How does a binder grip a surface that offers so few charged groups to pair with? This site on thioredoxin consists largely of small or nonpolar side chains, carried on helices and their neighbouring loops, with a scattering of polar residues among them. The structures here are computed, and every outcome reflects a prediction about the interface, with no affinity measured.

The target sequence is: MTDSTPPESTGDGPTTRSPVELTDGTDYDDLLATHDLVLLEFVTSGCGICASMEPVLGAVARSAPGVVATVNAGLVPDLTAEFDVRSVPTLVVLRDGEAVARFDDGFQQADTLVDALEAHAAQ

The starting design, a 90-residue helical minibinder, is: HNFNMTEEEFREFAGKLSFEELLRHVLDPENGMEFLHRFPSVLGQEDSEESARRALETFQRMRELVKGKDVSSAIKNYLSLLVDHYRDKL

Backbone model:
Amino acid sequence: MTDSTPPESTGDGPTTRSPVELTDGTDYDDLLATHDLVLLEFVTSGCGICASMEPVLGAVARSAPGVVATVNAGLVPDLTAEFDVRSVPTLVVLRDGEAVARFDDGFQQADTLVDALEAHAAQ
Amino acid sequence: HNFNMTEEEFREFAGKLSFEELLRHVLDPENGMEFLHRFPSVLGQEDSEESARRALETFQRMRELVKGKDVSSAIKNYLSLLVDHYRDKL
């Protein structure tokens, strides 16, 4: 194993991180209470582009700092309104609970999302 | 051009395509990425080991066939993510 910086996000073996599914605003509040850097994806049922993001978010969760989470917009209407979610997928990078980047124009590449998380991991 | 249809319509359209027809759509320089991005919805309502195995085989075969072709690195990269995704489900 040549992992030169093991103390952070990159897991090894069966503890590899994967996206967290949030089901309500309490789950969201709990996530922010324990994680300083979050990539949050808003989805709806039957969203094909959201389904296509699953492999991307899996890769991001394994390789980027922070935690990746998804939430069905219909289950969190207050949160959906707070972030002015008008289309899905909408992805927001949150640093200490503040939105610092937003992607709401369709499919996003893994490198784009990793770069956004890395840009905000230092602060 | 853009696949301007509902998710159900796309699923019916893409679900009847042969592998060769699927590959032709993925290789389309104008619409290949859009097609490939929508294709997981064809598989999405069946969260079973059998469907994951079929998806893995399809995307592995597709990834091998595009290696020697002039397609964007984005298509090649996404095919690798799809393979990893469905391999992890098994």

Each round is compared with the baseline, the best design so far. The first substitution, p.Leu81Glu, replaces a leucine in binder helix 5 that rests against target Val56. Following this change, the target is predicted to be bound less well than by the baseline. The variant has no reliable pose, but burying a carboxylate beside a valine would plausibly be costly.

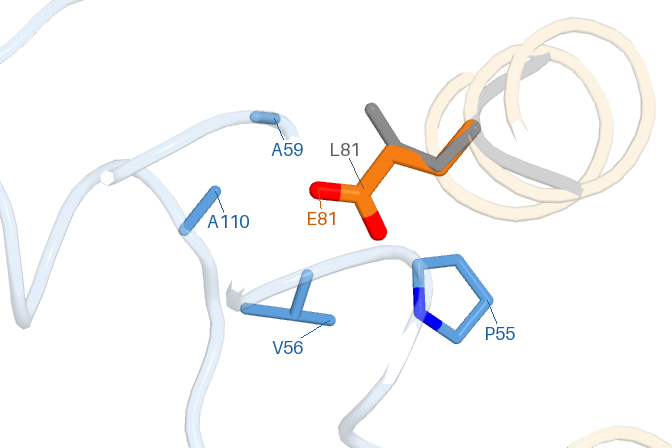
The p.Leu81Glu variant is laid onto the baseline pose, with the old side chain gray, the new one orange, and target Pro55, Val56, Ala59 and Ala110 blue. Here and below, any dashes link polar atoms that lie close in one sampled model; the text counts only contacts that most of the models share.

Next, p.Leu81Tyr exchanges the same leucine for an aromatic residue. Predicted affinity goes down. Again the binder cannot be placed with confidence, so it is only an inference that the rigid ring is too bulky here.

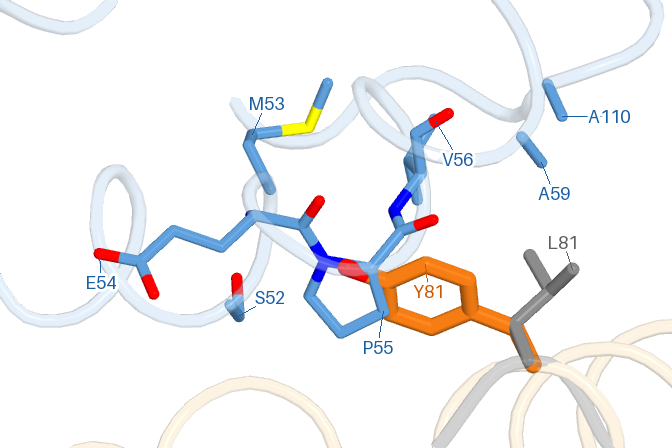
The p.Leu81Tyr variant is laid onto the baseline pose near target Pro55, Val56 and Ala59.

Also in helix 5, p.Tyr78Val removes a tyrosine that hydrogen-bonds to the backbone of target Ser52 and lies against target Val56 and Phe107. The computed outlook for binding is negative. No dependable pose emerges; valine lacks the hydroxyl and probably cannot span the space the ring fills.

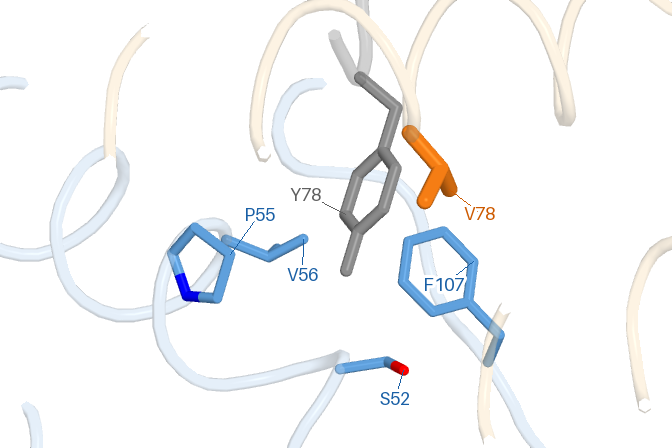
Here p.Tyr78Val is shown with target Ser52, Val56 and Phe107.

Over in helix 1, p.Glu7Gln neutralizes a glutamate that hydrogen-bonds to the backbone of target Gly48. It has essentially no predicted effect, and the baseline keeps Glu7. The glutamine leans on Gly48 without the hydrogen bond, suggesting that neither that bond nor the negative charge is essential.

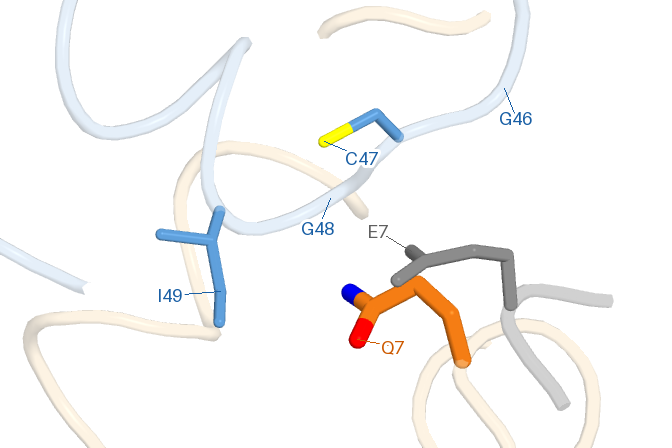
The p.Glu7Gln substitution appears beside target Gly46, Cys47, Gly48 and Ile49.

With p.Tyr78Asn, a short amide replaces the ring that reaches target Ser52, Val56 and Phe107. This leaves a weaker binder in the prediction. Its placement is uncertain, but the ability to donate a hydrogen bond seems insufficient without tyrosine's length and surface.

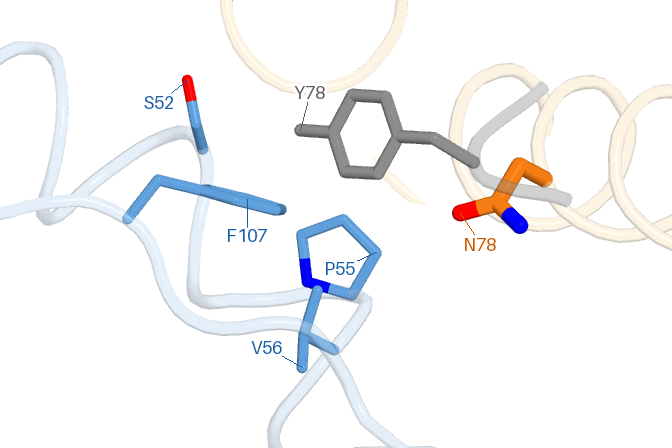
Target Ser52, Val56 and Phe107 are drawn around p.Tyr78Asn.

The p.Leu82Ile substitution moves the branch point of a helix 5 leucine that only grazes target Pro55. The variant is expected to bind about as well as the baseline and is not kept. Isoleucine grazes the proline too, so the target probably sees little difference.

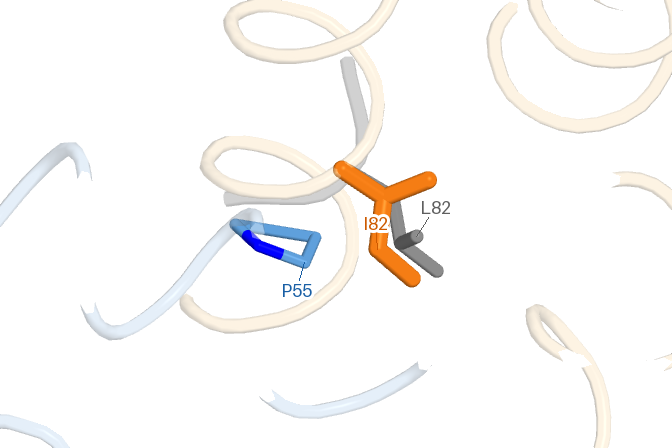
This view shows p.Leu82Ile beside target Pro55.

In helix 3, p.Ser41Gly removes a side chain in marginal contact with target Gly48. The target is now predicted to be bound better, and the variant becomes the baseline. Gly41 brushes target Gly48, Ala51 and Ser52. Losing the side chain may let the helix settle closer, though such light contacts do not establish the cause.

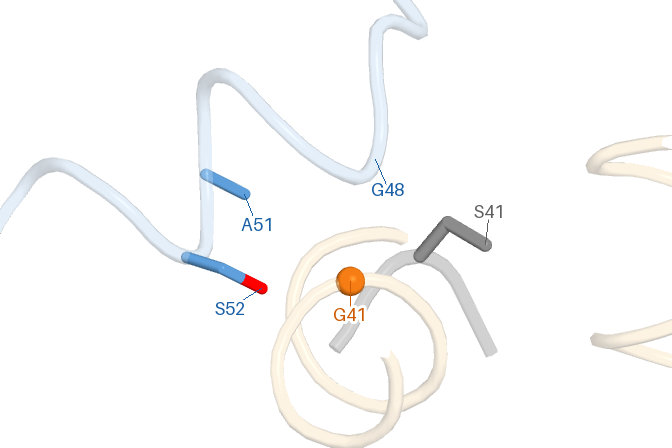
The site of p.Ser41Gly is shown with target Gly48, Ala51 and Ser52.

On this background, p.Leu81Ile alters a leucine that now contacts both Val56 and Ala59 of the target. Predicted affinity rises sharply, and Ile81 is carried forward with Gly41. The isoleucine sits against target Pro55 and Ala59. Since the two side chains are isomers, shape is the likely explanation, with branching near the backbone better suited to this face of the target helix.

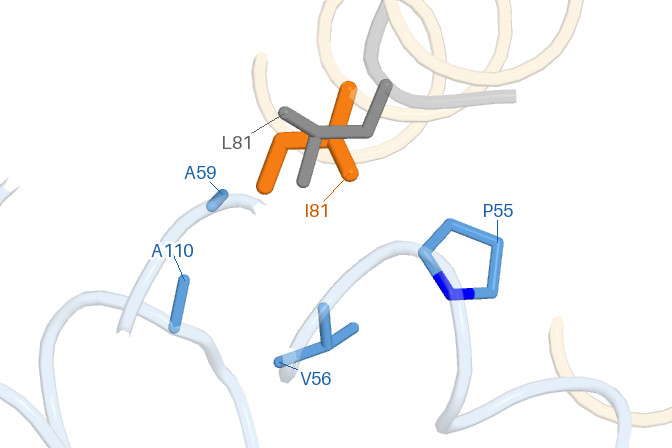
Target Pro55, Val56, Ala59 and Ala110 are drawn around p.Leu81Ile.

The next round, p.Tyr78Ile, replaces the tyrosine that still engages target Ser52, Val56 and Phe107. The modelled outlook is strongly negative. Ile78 retains only the Phe107 contact. Elsewhere, binder Arg38 gains a backbone hydrogen bond to target Ser52, and binder Asp88 a salt bridge to target Arg62, but these apparently cannot make up for the tyrosine.

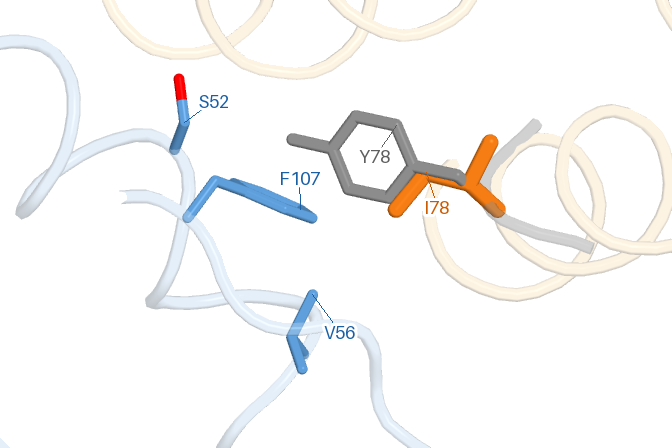
Here p.Tyr78Ile appears with target Ser52, Val56 and Phe107.

With p.Ile81Met, a longer, unbranched chain replaces the isoleucine lying on target Pro55 and Ala59. The change is computed to be unfavorable. Methionine keeps those partners and also reaches target Val56 and Ala110, so the contacts alone do not explain the loss. The cost of ordering a flexible side chain may contribute.

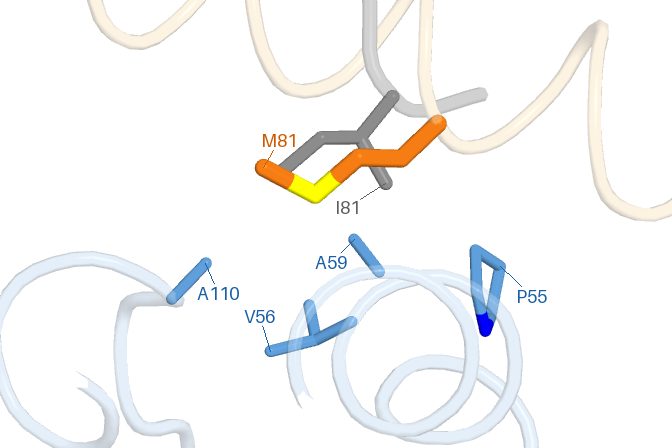
The p.Ile81Met substitution is shown among target Pro55, Val56, Ala59 and Ala110.

Back in helix 3, p.His37Ile replaces a histidine that touches target Phe107, hydrogen-bonds to target Gln109 and makes a backbone hydrogen bond to target Ser52. The result is predicted to be about as good a binder, and His37 stays. Isoleucine preserves the Ser52 and Phe107 interactions but loses Gln109. Binder Met33 now meets Phe107 and binder Asp88 pairs with target Arg62, while binder Pro40 loses its packing on Ser52. These exchanges may roughly cancel.

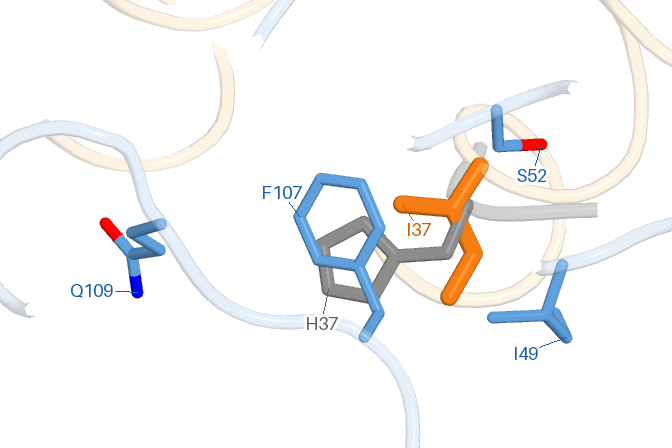
This view shows p.His37Ile with target Ile49, Ser52, Phe107 and Gln109.

The p.Glu7Arg substitution reverses the charge of the residue bonded to the backbone of target Gly48. This variant is expected to bind far less avidly than the baseline. Arginine lies against target Gly46 instead. Because glutamine also gives up the hydrogen bond, at no evident cost in the earlier background, arginine's positive charge or length is the likelier problem.

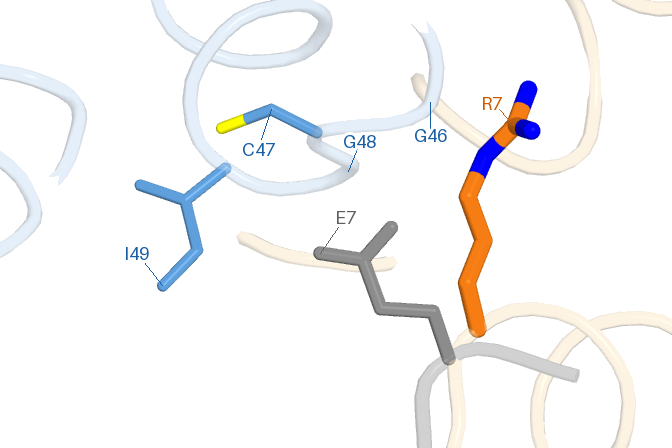
Target Gly46, Cys47, Gly48 and Ile49 are drawn beside p.Glu7Arg.

Next, p.Leu82Met changes a leucine that, in the current baseline, packs against target Pro55. Following this substitution, the target is predicted to be bound much more weakly. There is no trustworthy pose to inspect, although a flexible chain may support the proline contact, or the binder's own fold, less well.

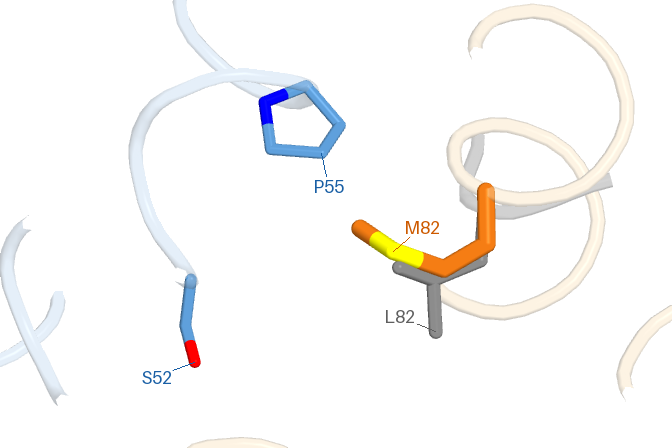
Here p.Leu82Met is shown with target Ser52 and Pro55.

With p.Pro40Ala, a methyl group replaces the helix 3 proline ring that rests on target Ser52. Computed affinity goes up by a large margin, and Ala40 joins the baseline. Alanine only skims Ser52, binder His37 loses its backbone hydrogen bond to that serine, and binder Met33 gains contact with target Phe107. Removing proline restores a backbone NH and may let the helix adopt a better-fitting geometry.

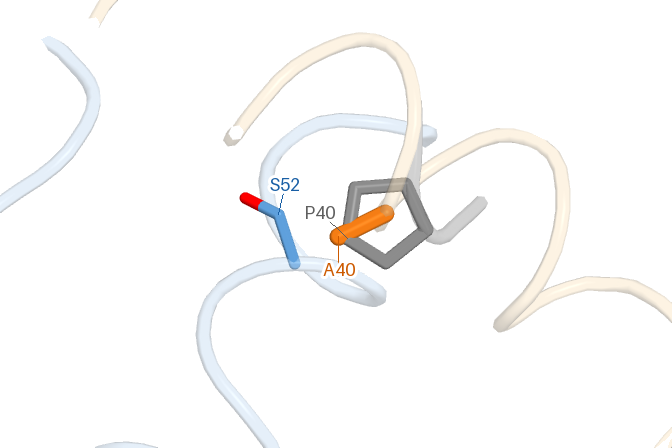
The p.Pro40Ala substitution appears next to target Ser52.

The p.Tyr78Leu round puts an aliphatic chain in place of the tyrosine contacting target Ser52, Val56 and Phe107. The predicted outlook is negative. Leucine scarcely reaches Val56 and loses the other interactions, and a new contact between binder Met33 and target Gln109 seems not to compensate.

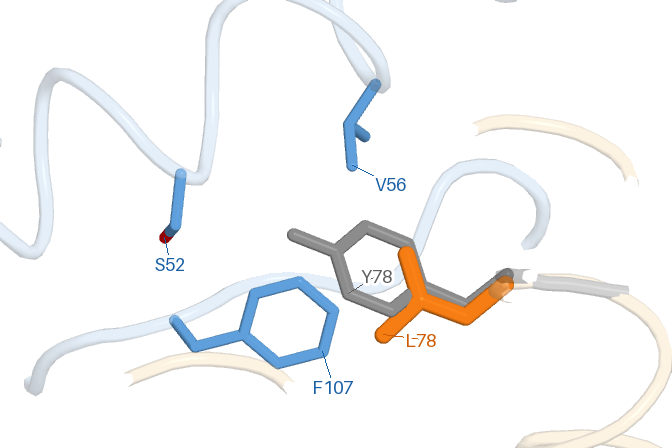
Target Ser52, Val56 and Phe107 are shown around p.Tyr78Leu.

The p.Leu82Val substitution shortens the leucine lying against target Pro55. It is modelled as strongly unfavorable. Valine still meets the proline, and binder Asp88 gains the salt bridge to target Arg62, so the contacts do not account for the result. Lost volume is one possibility, since isoleucine, similarly branched but as large as leucine, is tolerated in the starting background.

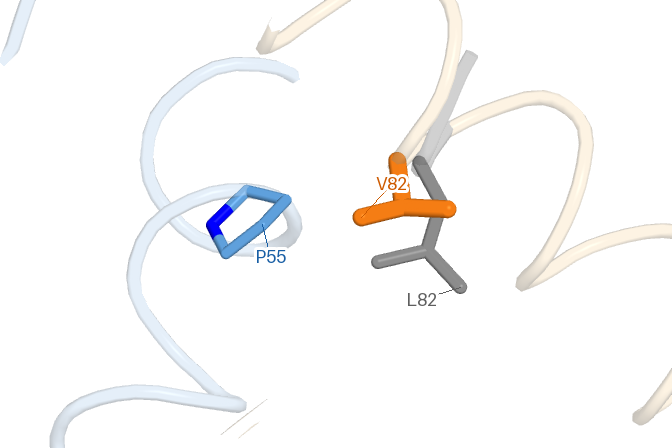
This view shows p.Leu82Val beside target Pro55.

The best design overall combines p.Pro40Ala, p.Ser41Gly and p.Leu81Ile. It has a confidently modelled interface and is predicted to bind far better than the start.

Its sequence is: HNFNMTEEEFREFAGKLSFEELLRHVLDPENGMEFLHRFAGVLGQEDSEESARRALETFQRMRELVKGKDVSSAIKNYLSILVDHYRDKL

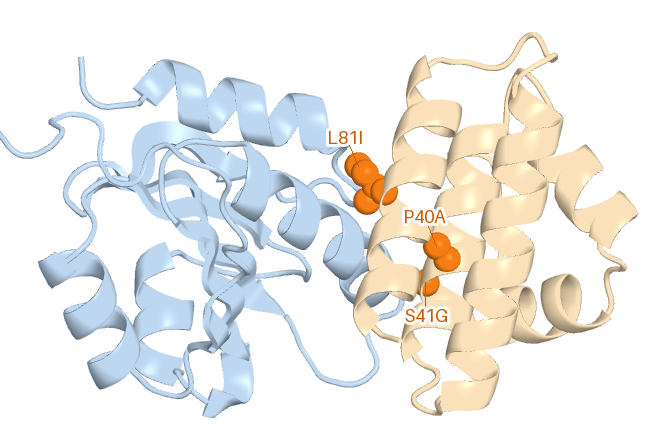
The whole final complex is shown with the target pale blue, the binder pale orange, and the side chains that differ from the start as orange spheres.

The predictions favor a binder whose helix 5 fits closely against the target helix around Pro55. Binder position 78 wants tyrosine, which bonds to the backbone of target Ser52 while covering target Val56 and Phe107; every smaller replacement tried fares worse. Position 81 prefers isoleucine, against target Pro55 and Ala59, over leucine, methionine, tyrosine or glutamate. Position 82 favors leucine, or possibly isoleucine, over methionine or valine. Binder His85 lies on target Glu54 and Pro55, though its importance is untested.

In helix 3, the predictions favor small residues near target Ser52, namely alanine at 40 and glycine at 41, while position 37 accepts histidine or isoleucine against target Phe107. Binder Met33 also meets that ring, and binder Gln45 bonds to the backbone of target Gly46, but neither is varied. At position 7, glutamate or glutamine serves, and arginine is best avoided. Extra contacts or an added salt bridge do not by themselves improve predicted binding at this site, where side-chain shape appears to matter more.